Student: The site on this target, a gamma-glutamylcyclotransferase AIG2-like domain-containing protein, mixes aromatic and aliphatic side chains with charged ones across strands and loops. How does a binder cover the oily parts without stranding a charge away from water?

The target sequence is: MKTTELLFSYGTLQTPSVQIETFGRELVGYEDRLLDYKLEMVEIQDKSVVELSGASHHPIAVVNQGETVQGKVFKITTEELAQSDKYEVSDYQRILGKMLSGTPAWVYVKANQKAYSKI

The starting nanobody (VHH) is: QVQLQESGGGLVQPGGSLRLSCAASGFTLSDYIMSWVRQAPGEGREWVSYIFPSGGATYYADSVKGRFTIARDNVKNTLYLLMDSLKSDDTAVYYCARIGLDDDVTDPDSAFDVWGQGTQVTVSS

Structure prediction before any mutation:
């Protein structure tokens, strides 16, 4: 089935091995920036996730007017978007973000923020 | 054959409303990211609105946010742009465009593979 979605990733979904594990294929993408967000590093509480991933912290985008986050936009299918929802843990929510290029893309940002984060 | 055909343009006074239509053939419109793009004479292209397959999510450029509404009718396989509170700055040829299937997208502008012929919108007093 041929469907088109755009996903912006600032984290591990940019990595080919993660893409293959998550989607069964490498993705082709282009560099872009998410507007009005900044990255924070959040400690991973689940020791099994730390052991599996080899990382003690993960990046999370939080609302911050005037700041930007560097990453890549990938063209994916609607089914692959659902797969990425399963990959991202409950700390994230998916929104349609404004990119520097002007083209919107799906992006995972900090979940359950106050009204300002839901724009 | 894959085709997009716009209609509904015309002359309108400032503050008026207009609805553009874009009939799609040869593909299922709801499977693709669709966009309305406008271009005034001697100006660059402006992508004014998008609609995504997932959840029917929509996005608007700041220049039209709150005034324009993108929608699709999956039964008629037709994309719409409802334009309210029109201003002289909205005068342009309006195109509908599809983000294509080619995975070798190297920049956002090259992603669009199918374009309509355009419909003229003129806002003048």
């Amino acid at each position: 089935m041929k469907t088109t979605e755009l996903l912006f990733s600032y984290g591990t979904l940019q990595t080919p091995s993660v893409q293959i594990e998550t989607f069964g294929r490498e993705l082709v993408g282009y560099e872009d920036r998410l507007l009005d967000y900044k990255l924070e590093m959040v400690e991973i509480q689940d020791k099994s996730v730390v052991e599996l991933s080899g990382a003690s912290h993960h990046p999370i985008a939080v609302v911050n007017q005037g700041e930007t986050v560097q990453g890549k936009v990938f063209k994916i299918t609607t089914e692959e978007l659902a797969q990425s929802d399963k990959y991202e843990v409950s700390d994230y929510q998916r929104i349609l973000g404004k990119m520097l290029s002007g083209t919107p893309a799906w992006v995972y940002v900090k979940a359950n923020q106050k009204a300002y984060s839901k724009i | 054959q894959v085709q997009l055909q716009e209609s509904g343009g015309g002359l309108v006074q400032p503050g008026g409303s207009l609805r553009l239509s874009c009939a799609a053939s040869g593909f299922t419109l709801s499977d693709y990211i669709m966009s309305w793009v406008r271009q005034a004479p001697g100006e660059g292209r402006e992508w004014v609105s998008y609609i995504f397959p997932s959840g029917g999510a929509t996005y608007y450029a700041d220049s039209v946010k709150g005034r324009f509404t993108i929608a699709r009718d999956n039964v008629k396989n037709t994309l719409y742009l409802l334009m309210d509170s029109l201003k002289s700055d909205d005068t342009a040829v309006y195109y509908c465009a599809r983000i294509g299937l080619d995975d070798d997208v190297t920049d956002p502008d090259s992603a669009f593979d199918v374009w309509g012929q355009g419909t003229q919108v003129t806002v003048s007093s």

Tutor: Nothing here is measured; all structures and binding effects are computed. Numbering is sequential along each chain, not by antibody convention. Initially, the binder's CDR1 lies along target Thr3 to Leu6, CDR2 covers target Leu96, Pro104 and Trp106, and CDR3 reaches target Arg25, Tyr30 and Lys75. Each round is compared with the baseline, the best design so far.

Student: Would a variant with I33Q and F52W outcompete the starting design?

Tutor: No, it is predicted to lose heavily. Binder Ile33 lies against target Thr4, Glu5 and Leu6, and binder Phe52 against target Leu96, Pro104 and Trp106. The variant has no reliable placement. Added polarity at 33 or bulk at 52 could be responsible.

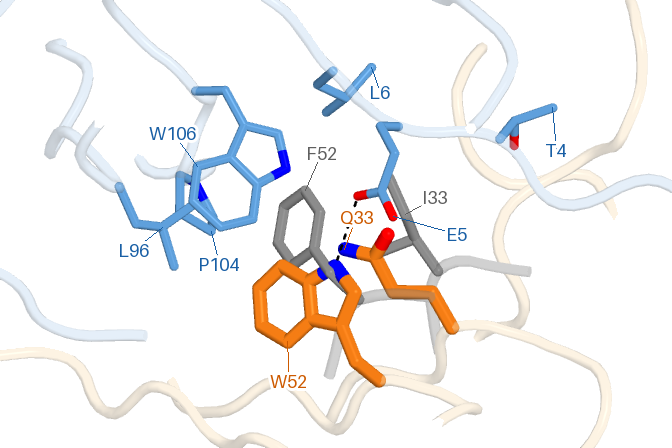
I33Q and F52W, old side chains gray and new ones orange, with target Thr4, Leu6, Leu96 and Trp106 in blue. Each close-up shows one of several predicted models, with close polar atoms joined by dashes; the text follows the consensus of the predictions, so the two can differ.

Student: Is binding preserved with D102L and P108Q?

Tutor: No, predicted binding is greatly reduced. In CDR3, the backbone of Asp102 hydrogen-bonds to target Lys75, while Pro108 rests on target Tyr30 and Ser101. The new arrangement is uncertain, and losing a charge cannot be separated from losing proline's rigidity.

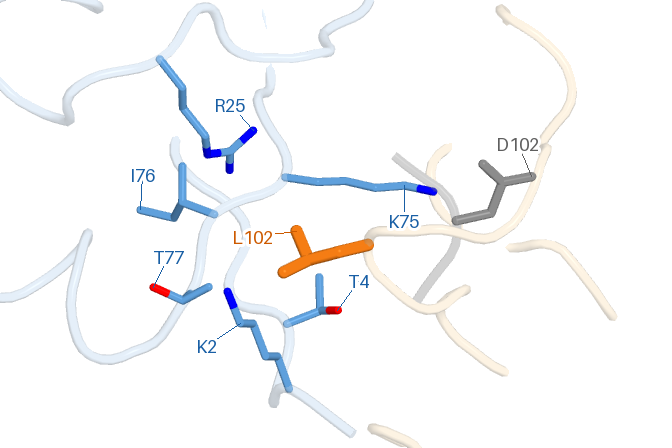
D102L near target Lys2, Arg25 and Lys75.

Student: Which direction does binding move with F52V alone?

Tutor: Sharply downward in the prediction, with no dependable docking. Valine is hydrophobic, but probably too short to span target Leu96, Pro104 and Trp106 as the phenyl ring does.

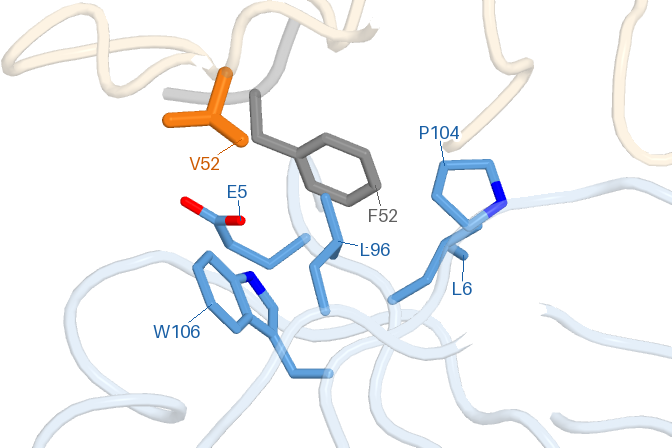
F52V with target Leu96, Pro104 and Trp106.

Student: Is P53N a gain or a loss?

Tutor: Seemingly a large loss, as modelled. Pro53 in CDR2 sits against target Thr4 and Glu5, whereas the asparagine variant cannot be placed with confidence. Proline may both fit that surface and hold the loop's shape.

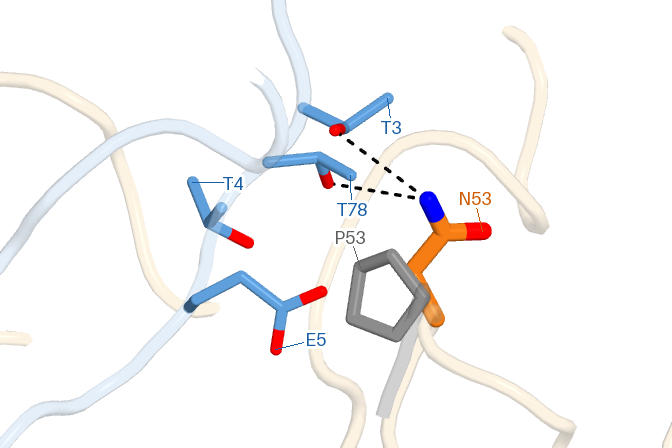
P53N beside target Thr4 and Glu5.

Student: Does P108W retain, exceed or fall short of the baseline's binding?

Tutor: It is predicted to fall far short, leaving no trustworthy complex. Binder Pro108 fits compactly against target Tyr30 and Ser101; tryptophan may crowd them or reshape CDR3.

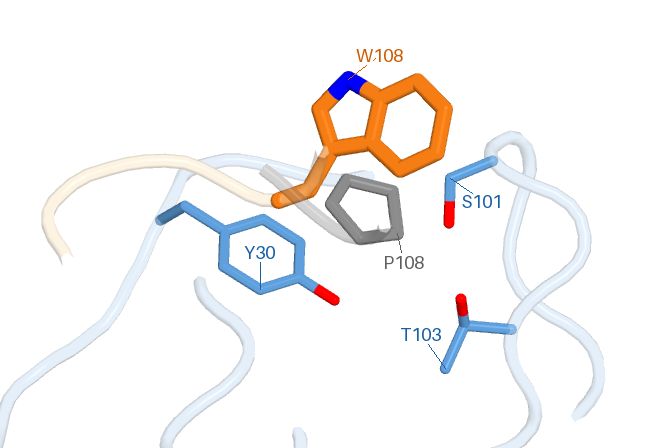
P108W with target Tyr30, Ser101 and Thr103.

Student: Would S54G with D107G outcompete the baseline?

Tutor: No, it is expected to lose badly. Binder Ser54 touches target Trp106 and hydrogen-bonds through its backbone to target Glu5, while binder Asp107 only grazes target Tyr30. Two glycines might loosen the loops, but the variant's contacts are uncertain and neither substitution is isolated.

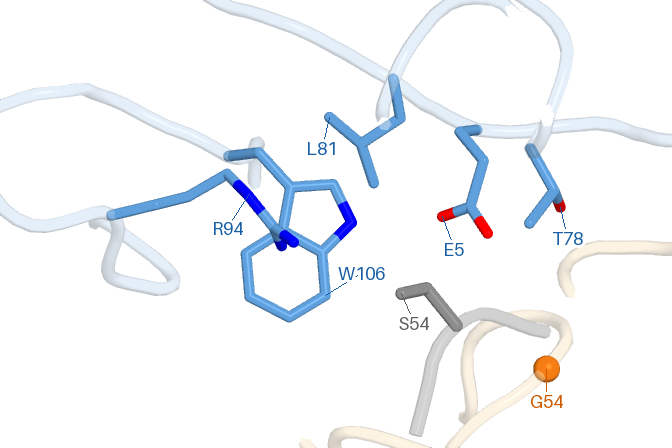
S54G, overlaid on the earlier design's pose, near target Glu5 and Trp106.

Student: Does binding survive Y50M with V105F?

Tutor: It is much reduced in the prediction, with no clear binding geometry. Binder Tyr50 lies on target Thr103 and Pro104, and binder Val105 on target Tyr30 and Lys75. Removing a flat ring from one patch or forcing one into the other could each hurt.

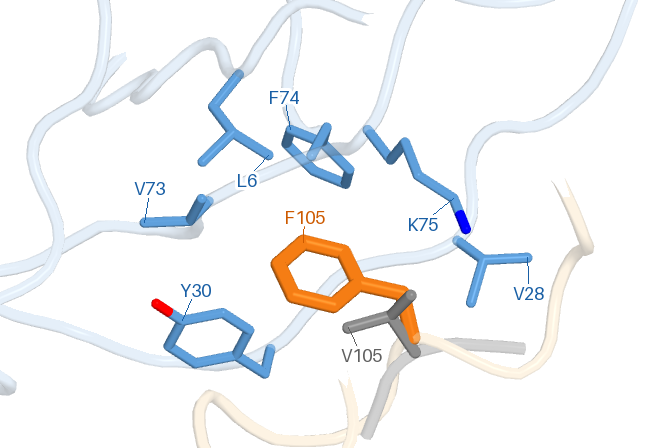
V105F near target Tyr30 and Lys75.

Student: Which way does G55E move binding?

Tutor: Upward, by prediction. Gly55 in CDR2 has no lasting target contact, whereas glutamate forms a salt bridge with target Arg94. It apparently adds a charge pair beside the hydrophobic patch. G55E joins the baseline.

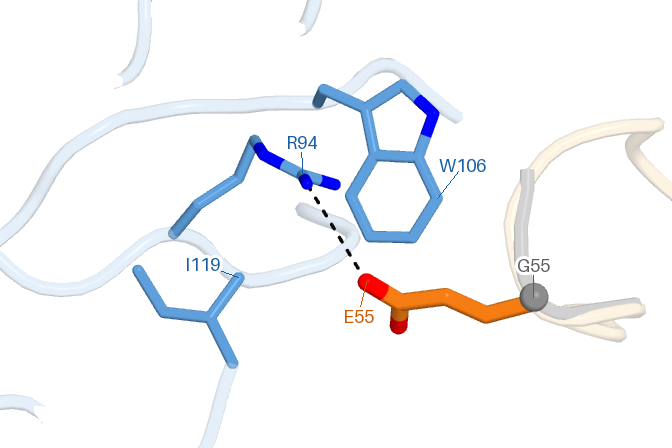
G55E with target Arg94 and Trp106.

Student: Is Y32A a gain or a loss?

Tutor: A predicted gain, so it is carried forward too. Tyr32 in CDR1 leans on target Thr4, and alanine gives up that contact. Elsewhere, binder Tyr50 gains a hydrogen bond to the backbone of target Gly102. Perhaps removing the ring lets the binder settle better; the local contacts alone do not explain it.

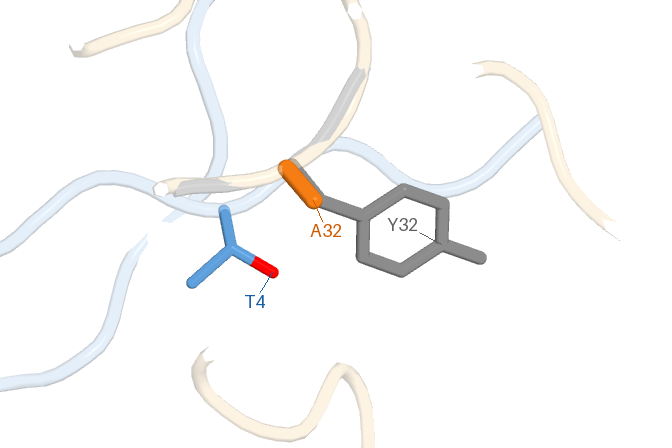
Y32A beside target Thr4.

Student: Does F52D match, exceed or fall short of this baseline?

Tutor: It falls far short in the model, and no convincing complex emerges. Aspartate removes the ring covering target Leu96, Pro104 and Trp106, and burying its charge there would probably be costly.

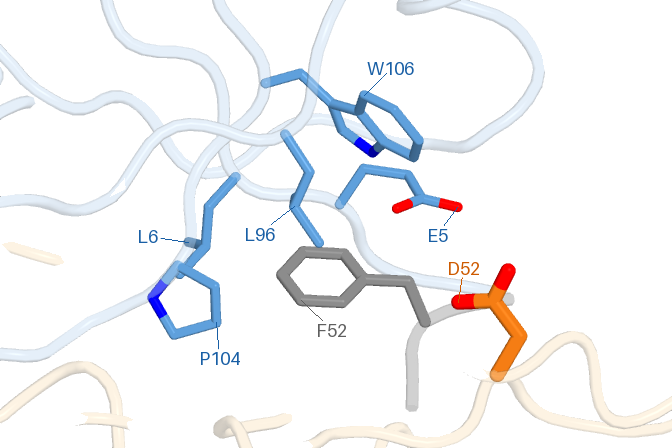
F52D with target Leu96, Pro104 and Trp106.

Student: Would E55W outcompete the baseline?

Tutor: No, it is predicted to lose by a wide margin. Binder Glu55 pairs with target Arg94, which tryptophan merely brushes. That suggests complementary charge matters here more than simply filling space.

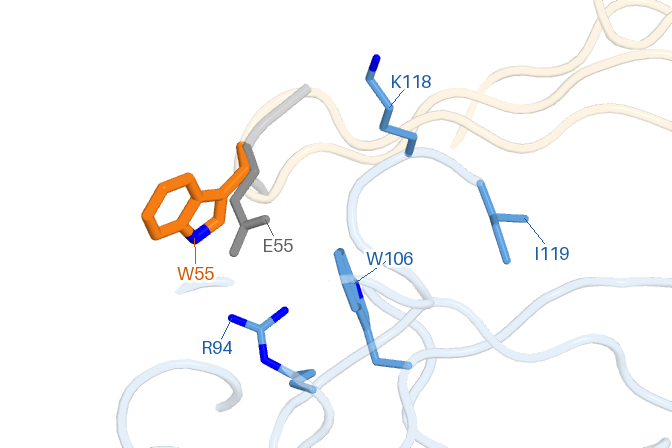
E55W near target Arg94 and Trp106.

Student: Is binding preserved with L101E and A111L?

Tutor: Preserved and improved, as computed, and both CDR3 substitutions enter the baseline. Binder Glu101 keeps leucine's backbone hydrogen bond to target Lys2 and also packs against that residue. Binder Leu111 reaches target Tyr30 and Thr103, where alanine has no consistent contact. An acid near lysine and extra nonpolar coverage both seem suitable, but neither can take the credit alone.

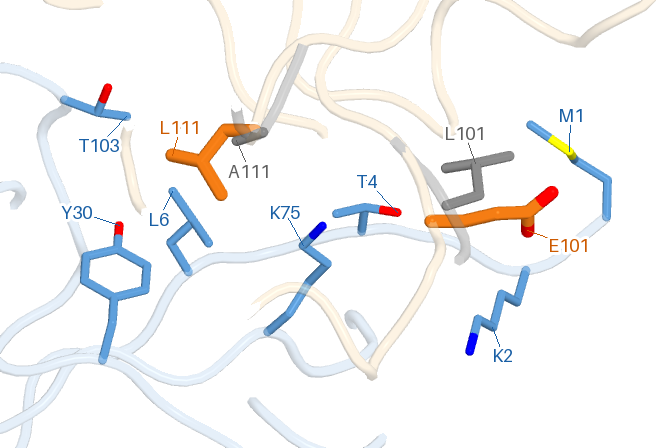
L101E and A111L with target Lys2, Tyr30 and Thr103.

Student: Where does binding go with P53M?

Tutor: Steeply downward, the model predicts. Methionine still touches target Thr4 and Glu5, and binder Val105 and Leu111 gain contacts with target Lys75 and Leu6, respectively. However, hydrogen bonds vanish between binder Asp31 and target Thr4, binder Tyr50 and target Gly102, and binder Glu101 and target Lys2. Together with P53N, this suggests that proline helps align the wider interface.

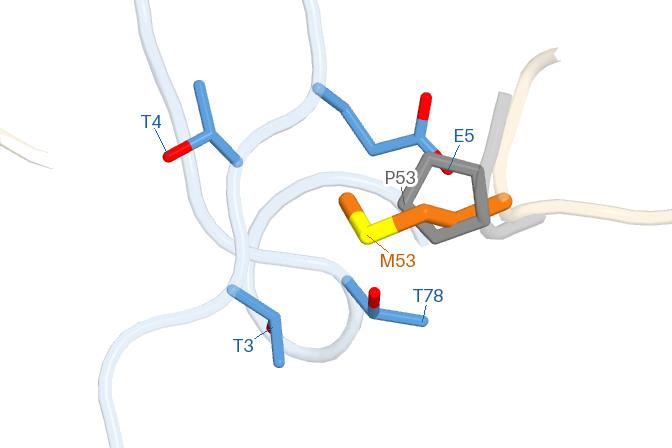
P53M beside target Thr4 and Glu5.

Student: Is Y50M with D103I a gain or a loss?

Tutor: A large predicted loss, with the binder's position left unresolved. Methionine lacks the ring and hydroxyl with which binder Tyr50 engages target Gly102 to Pro104. Isoleucine cannot reproduce the salt bridges from binder Asp103 to target Lys2 and Arg25. Both rounds containing Y50M fare poorly, but neither isolates it.

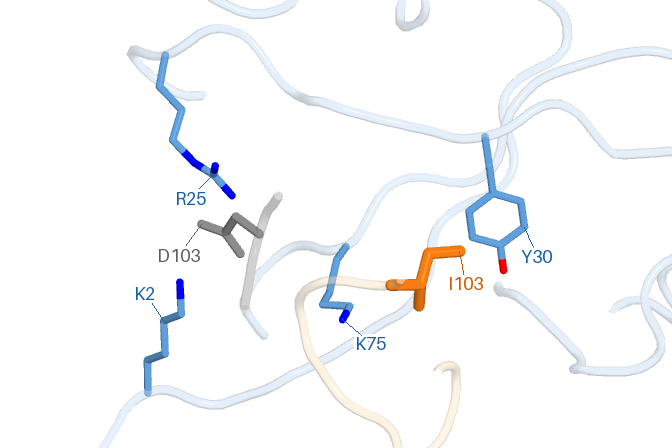
D103I, overlaid on the earlier design's pose, near target Lys2 and Arg25.

Student: Does D103E retain, exceed or fall short of the baseline's binding?

Tutor: It is expected to retain it, and the baseline keeps Asp103. Glutamate bridges the same target Lys2 and Arg25, although binder Glu101 loses its backbone hydrogen bond to that lysine. The extra length seems tolerable while the charge remains.

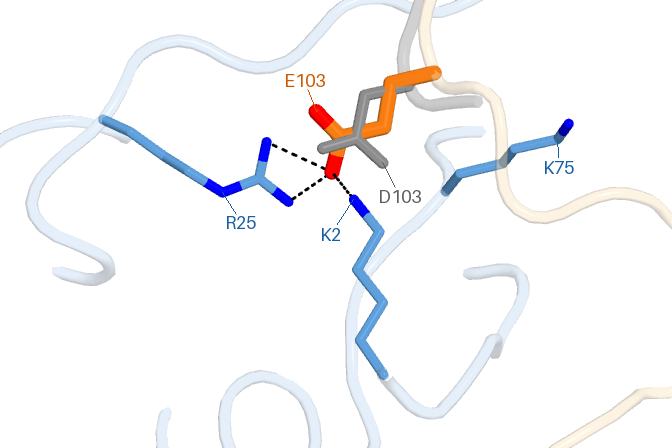
D103E with target Lys2, Arg25 and Lys75.

Student: Would R98L outcompete the baseline?

Tutor: Plausibly not; they are modelled as evenly matched, so Arg98 stays. This CDR3 arginine has no persistent target contact, and leucine only skims target Met1. Binder Ile99 gains contact with target Leu6, while binder Glu101 touches target Met1 and trades its backbone's hydrogen bond to target Lys2 for one to that lysine's backbone. These shifts apparently amount to little.

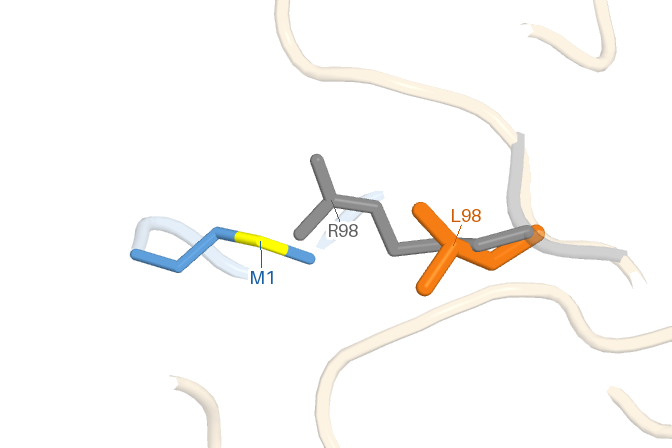
R98L near target Met1.

Student: Which design ranks best overall?

Tutor: The one carrying Y32A, G55E, L101E and A111L, which has a confidently modelled interface and is predicted to bind far better than the start.

Its sequence is: QVQLQESGGGLVQPGGSLRLSCAASGFTLSDAIMSWVRQAPGEGREWVSYIFPSEGATYYADSVKGRFTIARDNVKNTLYLLMDSLKSDDTAVYYCARIGEDDDVTDPDSLFDVWGQGTQVTVSS

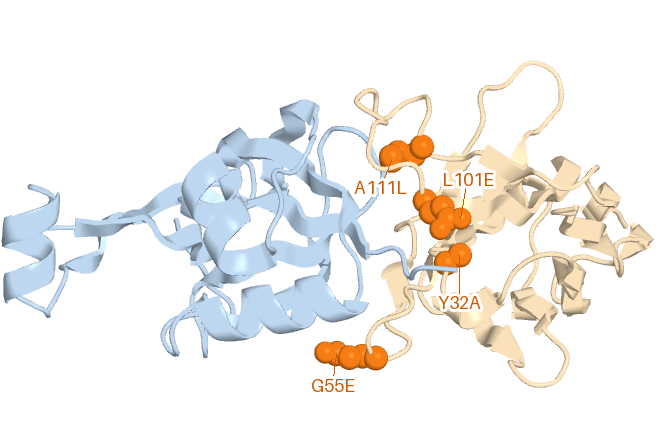
The whole final complex, target pale blue and binder pale orange, with side chains that differ from the start as orange spheres.

Student: What does this target want from a binder?

Tutor: The predictions favor a closely fitted hydrophobic center flanked by acids. On the binder, that means Phe52 over target Leu96, Pro104 and Trp106, with rigid Pro53 beside it. Binder Tyr50 and Ile33 extend the packing, though they change only in paired substitutions, and alanine is preferred to tyrosine at 32.

Around that center, the predictions favor binder Glu55 facing target Arg94, either acid at 103 facing target Lys2 and Arg25, and compact binder Pro108 on target Tyr30. Binder Glu101 and Leu111 are supported as a pair. Avoid a small or charged side chain at 52, replacing either proline, or putting tryptophan at 55 or 108.